The starting design was an 89-residue helical minibinder, modelled with its third and fourth helices lying against an archaeal DUF2240 family protein.

The target sequence was: MSDELKNILASIFRMGKGSSLSRVEMRNLLVYNLRWFSPEKADRVVESAISSGLVRTEKDGMIVPAFDISSVKLDIDYTPPRDLDLEKMVRPLFERLIDTIMTTGLDRKETVRSINKKVTELNMIFPCAAVFVGIERGADMSAFYPEIENSILFQEGSRVA

The binder began as: SKDKIEKLLKDLQDFLKKKGMSEEDIKELFGEVYKYLEEGNIKKALEVFAQRIDLANVKLLKDKIKDYKDMKELYKYKDKVEEFFKESS

In silico complex, binder last:
């Protein structure tokens, strides 16, 4: 699944004039130049690329690849599979958080209960509560911090122009 | 009111400074809240304020500056922000 997302990203970043693209440029390449996706599906592809960590958002809002574009092998006639399941490309953040905590020996039910207890008792959002539980359990949660910060900043209220 | 929100912001910033958060990080977190307050957009200021408390949590966790007491104290501020939001509606 992440290989297809890498293929898609390599395709659009190779088409770009520079090493970075805006979100709008990425969507427009997918929709209008390549004609691979509807606008809605292209937006989900871009969101999946960001949430998976395959791209990184720079301070100016431009997006750069976080993997070696040149290492991707693409046939001249590559197109994404018609049955592409974007939900399977990147597992939801909350599932990845739960799985990481489970590596410390809790089962899924115990993990979710521990997280929800902190959410309820402290009014803490689920991703933050999960990181807190993970740290209490001795798990390394540091890989999640950029993604959690991005999800907080890009809630509907944070995009007021 | 604006005065109550500004006092709550100041108290929170003092708390975060005591926990080791830099002045630069505090300015980054709360600058937009002051922007909306100055514009008179109280509802938006409170929405952003609540959001920035969640961000402050992440920043404290990144620096391994946390325990249950500190997080409980931090989230008392979010509870008050939400009370002010209900009053403004």
């Amino acid at each position: 699944m992440s290989d297809e997302l890498k293929n898609i990203l390599a395709s659009i970043f190779r088409m770009g004039k520079g090493s970075s693209l805006s979100r709008v440029e990425m969507r427009n390449l997918l929709v209008y130049n390549l004609r691979w996706f509807s606008p809605e599906k292209a937006d989900r592809v871009v969101e999946s690329a960001i949430s998976s960590g395959l791209v990184r958002t720079e301070k100016d809002g431009m997006i750069v690849p976080a993997f070696d574009i040149s290492s991707v092998k693409l046939d001249i006639d590559y197109t994404p599979p018609r049955d592409l399941d974007l939900e399977k490309m990147v597992r939801p953040l909350f599932e990845r958080l739960i799985d990481t905590i489970m590596t410390t020996g809790l089962d899924r039910k115990e993990t979710v209960r521990s997280i929800n207890k902190k959410v309820t008792e402290l009014n803490m959002i689920f991703p933050c509560a999960a990181v807190f539980v993970g740290i209490e359990r001795g798990a390394d949660m540091s890989a999640f911090y950029p993604e959690i910060e991005n999800s907080i900043l890009f809630q509907e209220g944070s995009r007021v122009a | 009111s604006k005065d109550k929100i500004e006092k709550l912001l100041k108290d929170l910033q003092d708390f975060l400074k005591k926990k080791g958060m830099s002045e630069e990080d505090i300015k980054e977190l709360f600058g937009e809240v002051y922007k909306y307050l100055e514009e008179g957009n109280i509802k938006k200021a409170l929405e952003v304020f609540a959001q920035r408390i969640d961000l402050a949590n992440v920043k404290l966790l990144k620096d391994k500056i946390k325990d249950y007491k500190d997080m409980k104290e931090l989230y008392k501020y979010k509870d008050k922000v939400e009370e002010f939001f209900k009053e403004s509606s």

Every structure and outcome here was predicted by computation, and none was checked at the bench.

Along the binder's helix 3, Gln51, Asp54 and Leu55 gathered around target Ile152, Asn57 rested on target Cys128, and Val58 and Lys62 met target Tyr145 and Glu149. Binder Leu61 reached a hydrophobic patch made of the target's Val131, Phe132 and Ile135. From helix 4, Tyr68, Met71 and Tyr75 covered the target stretch from Glu121 to Met124, while Asp79 and Glu82 hydrogen-bonded to Asn123 in a target loop.

The first mutant, Asp54Glu in helix 3, ranked about level with the start. Glutamate keeps the negative charge and adds a methylene, and it lay against target Ile125 and Ile152 just as aspartate had, although binder Asn57 came away from target Cys128. The starting sequence remained the working design.

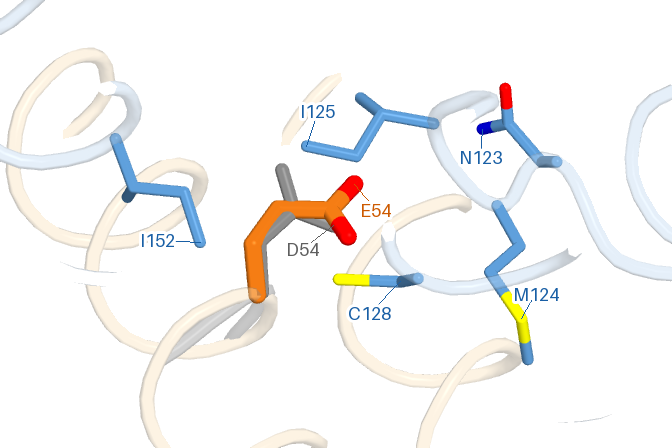
Asp54Glu is shown near target Ile125, Cys128 and Ile152, with the old side chain gray, the new one orange and target residues blue. Here and below, any dashes link polar atoms that lie close in one sampled model; the discussion ignores those that don't recur across predictions.

Tyr68Asp, in helix 4, was predicted to be tolerated. The tyrosine had hydrogen-bonded to target Glu121 and leaned on Leu122 and Phe132. Aspartate instead formed a salt bridge with target Lys118, but also sat near the like charge of Glu136, and binder Val58 lost touch with target Tyr145. The new ion pair may have offset those costs. The mutation was not kept.

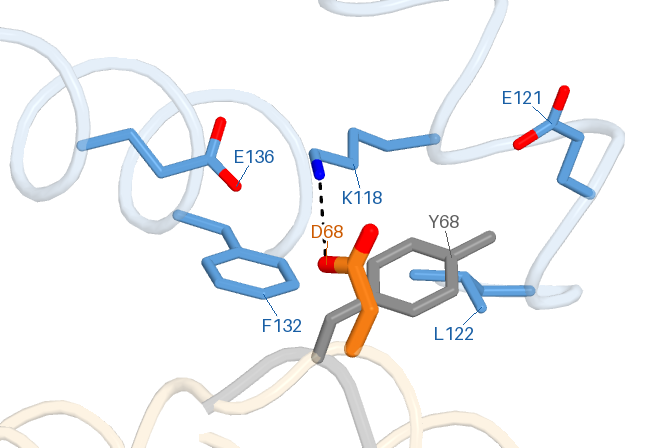
Tyr68Asp is shown among target Lys118, Glu121, Leu122, Phe132 and Glu136.

With Asp54Phe, the design ranked far worse. Aspartate had fitted against target Ile125 and Ile152, whereas this mutant could not be placed reliably on the target. An aromatic ring might seem a natural partner for isoleucines, but perhaps it was too bulky, or the site needed a polar group. Aspartate stayed.

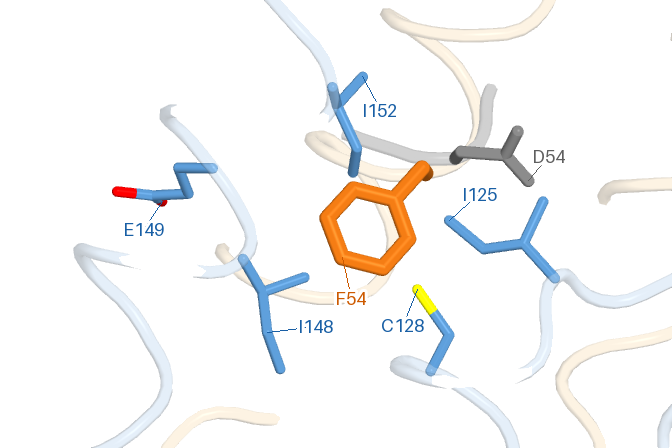
Asp54Phe is overlaid on the earlier design's pose, beside target Ile125, Cys128 and Ile152.

Lys78Arg, in helix 4, made no real difference to the ranking and was left behind. Lysine had only grazed target Asn123 and Ile125. Arginine came close to another positive charge, target Arg159, while binder Ala50 picked up a contact with target Val160, so a little repulsion and a little extra packing may have cancelled.

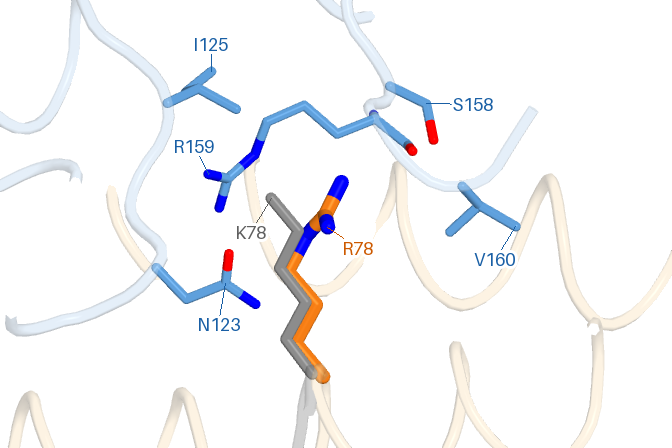
Lys78Arg is shown with target Asn123, Ile125, Arg159 and Val160.

The pair Leu55Phe and Glu82Thr underperformed in silico and was dropped. In helix 3, phenylalanine touched the same target residues as leucine, namely Glu149, Ile152 and Leu153, and in helix 4 threonine preserved the hydrogen bond to target Asn123. What disappeared was the contact between binder Val58 and target Tyr145. The larger ring may have nudged its helix, but neither mutation was tried alone.

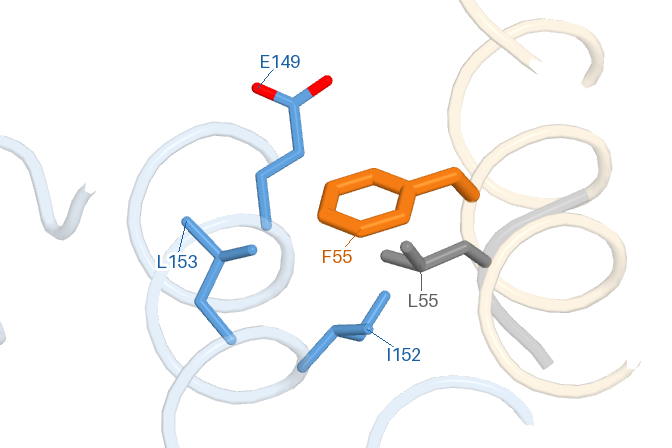
Leu55Phe is shown against target Glu149, Ile152 and Leu153.

Asp67Asn, in the binder loop before helix 4, left the ranking essentially unchanged. Both side chains merely brushed target Phe132, suggesting that the charge at this peripheral position mattered little. The working design kept its aspartate.

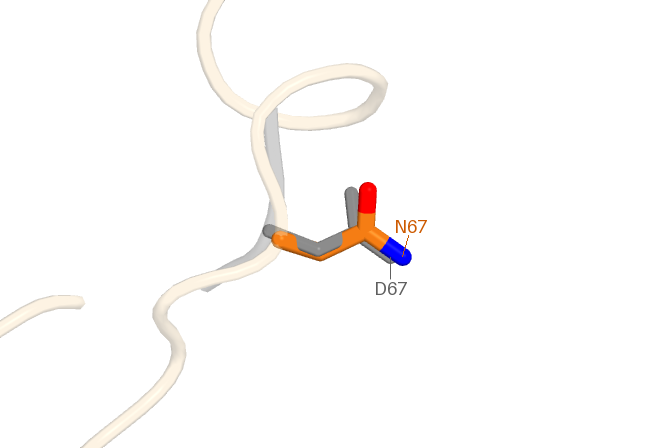
Asp67Asn is shown with no target residue near enough to draw.

Back in helix 3, Asn57Gln was predicted to be neutral and was not adopted. The longer amide kept asparagine's contact with target Cys128 and extended to Met124. Elsewhere, the backbone hydrogen bond from binder Leu61 to target Tyr145 was lost, possibly balancing the added reach.

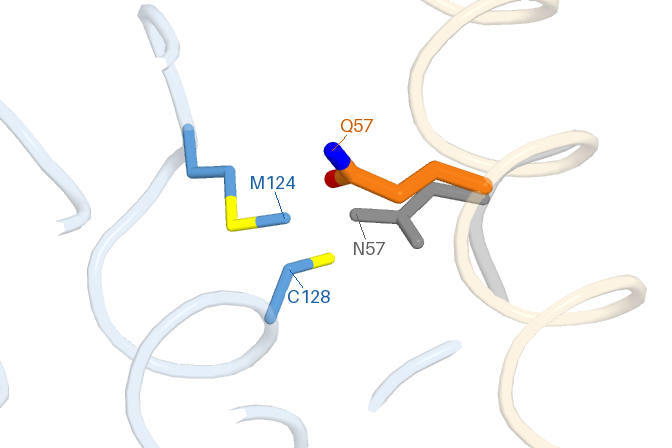
Asn57Gln is shown beside target Met124 and Cys128.

The helix 3 mutant Lys59Asn performed much like the working design in silico. Lysine had made only glancing contact with target Glu149, and asparagine did the same, so in this pose there was apparently little to lose. Lysine was retained.

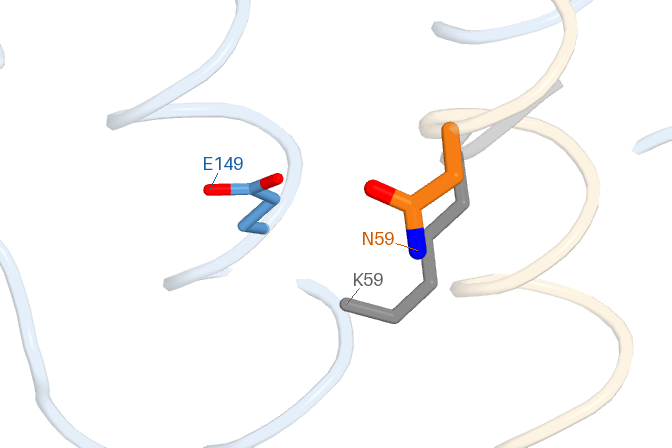
Lys59Asn is shown with target Glu149.

Glu32Lys and Asn57Phe came together, and the modelled interface improved greatly. Both entered the working design. In helix 2, Glu32 had lacked a steady partner, whereas lysine formed a salt bridge with target Glu156. In helix 3, where asparagine had touched only target Cys128, phenylalanine spread across Met124, Cys128 and Phe132, a sulfur-rich and aromatic surface well suited to a nonpolar ring.

The whole binder also shifted. Its Arg52 paired with target Glu156, its Lys59 paired with target Glu149, and its Lys62 settled against that same glutamate. In exchange, binder Gln51 gave up its hydrogen bond and packing with target Ile152, and binder Leu61 left target Val131. Better charge matching and fuller hydrophobic burial were both plausible causes, and the credit could not be divided between the mutations.

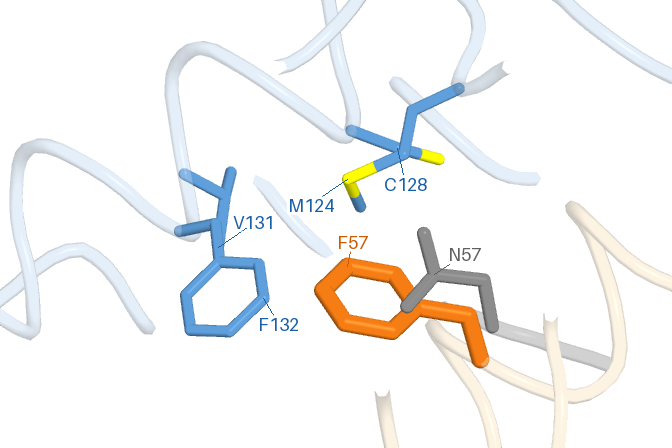
Asn57Phe is shown with target Met124, Cys128, Val131 and Phe132.

On this new background, the combination of Asp54Leu and Leu61Val was predicted to bind far worse and was discarded. Asp54 had rested on target Ile125, and Leu61 on target Ile135 and Tyr145, but the mutant had no dependable pose from which to read new contacts. The result echoed the earlier hydrophobic replacement of Asp54, although valine, shorter than leucine and less comfortable in a helix, could also have been responsible.

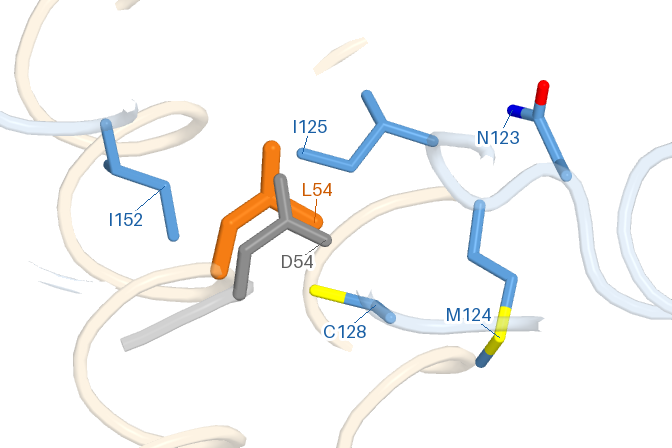
Asp54Leu is shown near target Met124, Ile125, Cys128 and Ile152.

Tyr36Phe, in helix 2, ranked alongside the working design and was not carried forward. Without its hydroxyl, the ring went from resting on target Val160 to skimming it. Binder Lys44 gained a hydrogen bond to the backbone of target Arg159, and binder Gln51 met target Glu156, with no net benefit.

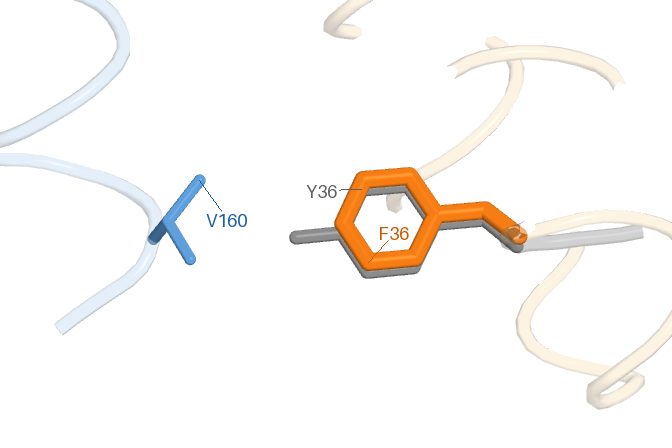
Tyr36Phe is shown next to target Val160.

At the same position, Tyr36Thr was predicted to be tolerated. The small threonine lost tyrosine's contact with target Val160 and found no lasting replacement, which suggested that this contact contributed little. Tyrosine stayed in place.

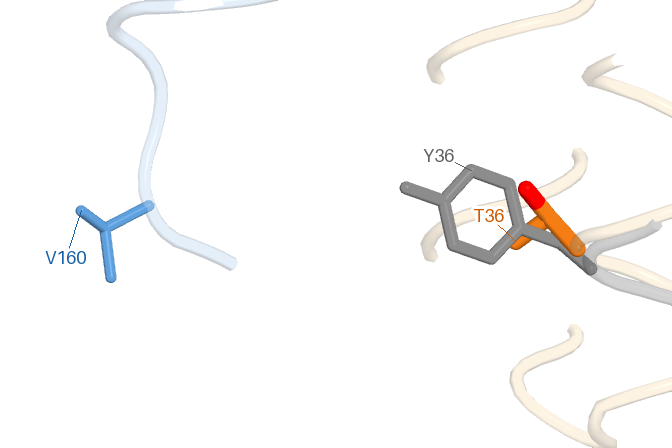
Tyr36Thr is shown with target Val160.

When Leu61Tyr was introduced in helix 3, the modelled interface deteriorated sharply. Leucine had lain against target Ile135 and Tyr145, while tyrosine held only Ile135. Target Glu149 also lost its salt bridge to binder Lys59 and its packing with binder Lys62. The larger, polar-tipped ring probably fitted poorly and disturbed the neighbouring part of the helix. The working design kept leucine.

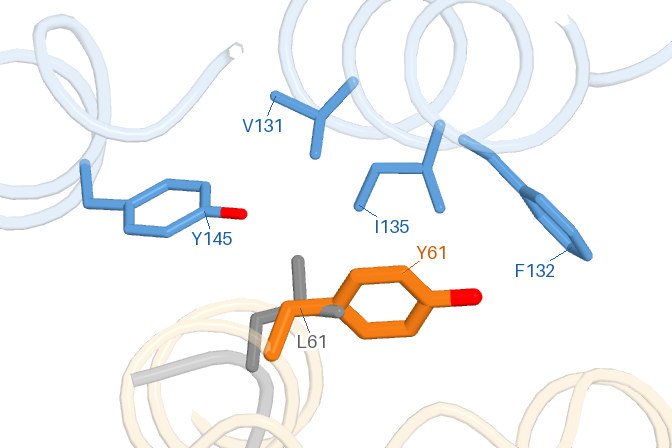
Leu61Tyr is shown among target Val131, Phe132, Ile135 and Tyr145.

Gln51Asn outperformed the working design in silico and replaced it. Since the shift in pose, this helix 3 glutamine had scarcely reached target Ile152 and Glu156. Asparagine, shorter by a methylene, hydrogen-bonded to Glu156, perhaps because its less flexible side chain held the amide at a more suitable distance.

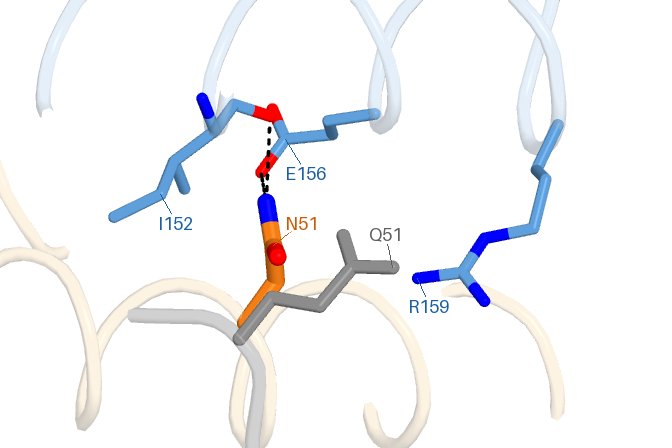
Gln51Asn is shown beside target Ile152, Glu156 and Arg159.

Asp63Leu, also in helix 3, was predicted to be advantageous and was kept. Neither side chain made a steady contact with the target, so direct contacts did not explain the gain. Hydrogen bonds did appear elsewhere, from binder Asp54 to the backbone of target Ile125, from binder Tyr68 to target Glu121, and from binder Asp79 to target Asn123. Leucine favors helices more than aspartate does and may have steadied the binder.

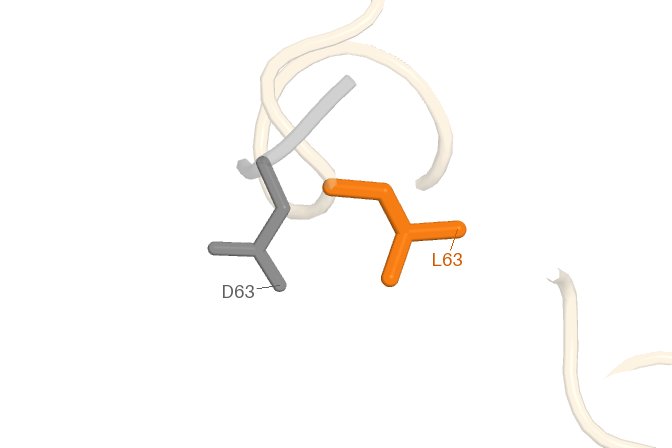
Asp63Leu is shown with no target residue within drawing range.

The best design overall therefore carried Glu32Lys, Gln51Asn, Asn57Phe and Asp63Leu. It ranked far better than the start, and its interface was predicted with confidence.

Its sequence was: SKDKIEKLLKDLQDFLKKKGMSEEDIKELFGKVYKYLEEGNIKKALEVFANRIDLAFVKLLKLKIKDYKDMKELYKYKDKVEEFFKESS

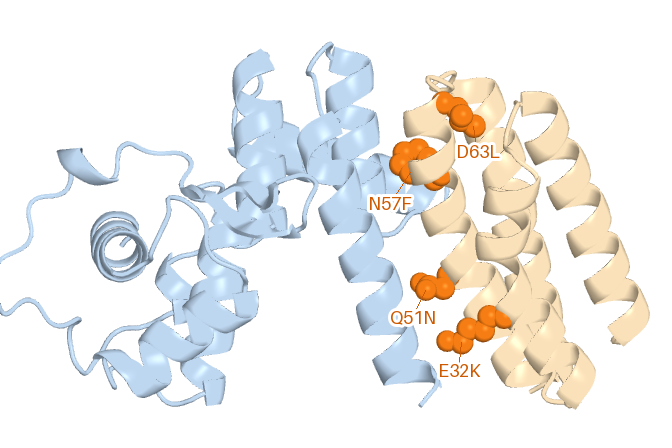
The final complex is shown with the target pale blue, the binder pale orange and the side chains that differ from the start as orange spheres.

So what did this target want from a binder? The predictions favored a nonpolar ridge along helix 3, with Leu55 on target Ile152 and Leu153, an aromatic Phe57 over target Met124, Cys128 and Phe132, Val58 on target Tyr145, and Leu61 against target Ile135 and Tyr145. Beside that ridge they favored positive charges and hydrogen-bond donors facing the target's acids: binder Lys32, Arg52 and the short amide Asn51 for Glu156, and binder Lys59 and Lys62 for Glu149. Helix 4 completed the modelled interface, with Tyr68, Met71 and Tyr75 covering target Leu122, Met124 and Phe132, and the polar Lys78, Asp79 and Glu82 hydrogen-bonding to target Asn123.

The predictions also favored an acidic side chain at binder position 54 and, away from the target, leucine over aspartate at 63, while positions 36, 67 and 68 accepted the substitutions tried. They argued against phenylalanine at 54 and tyrosine at 61. Leucine at 54, valine at 61, phenylalanine at 55 and threonine at 82 deserved caution too, though each underperformed only as part of a pair. A hydrophobic neighbourhood alone was thus a poor guide to where a large ring would fit.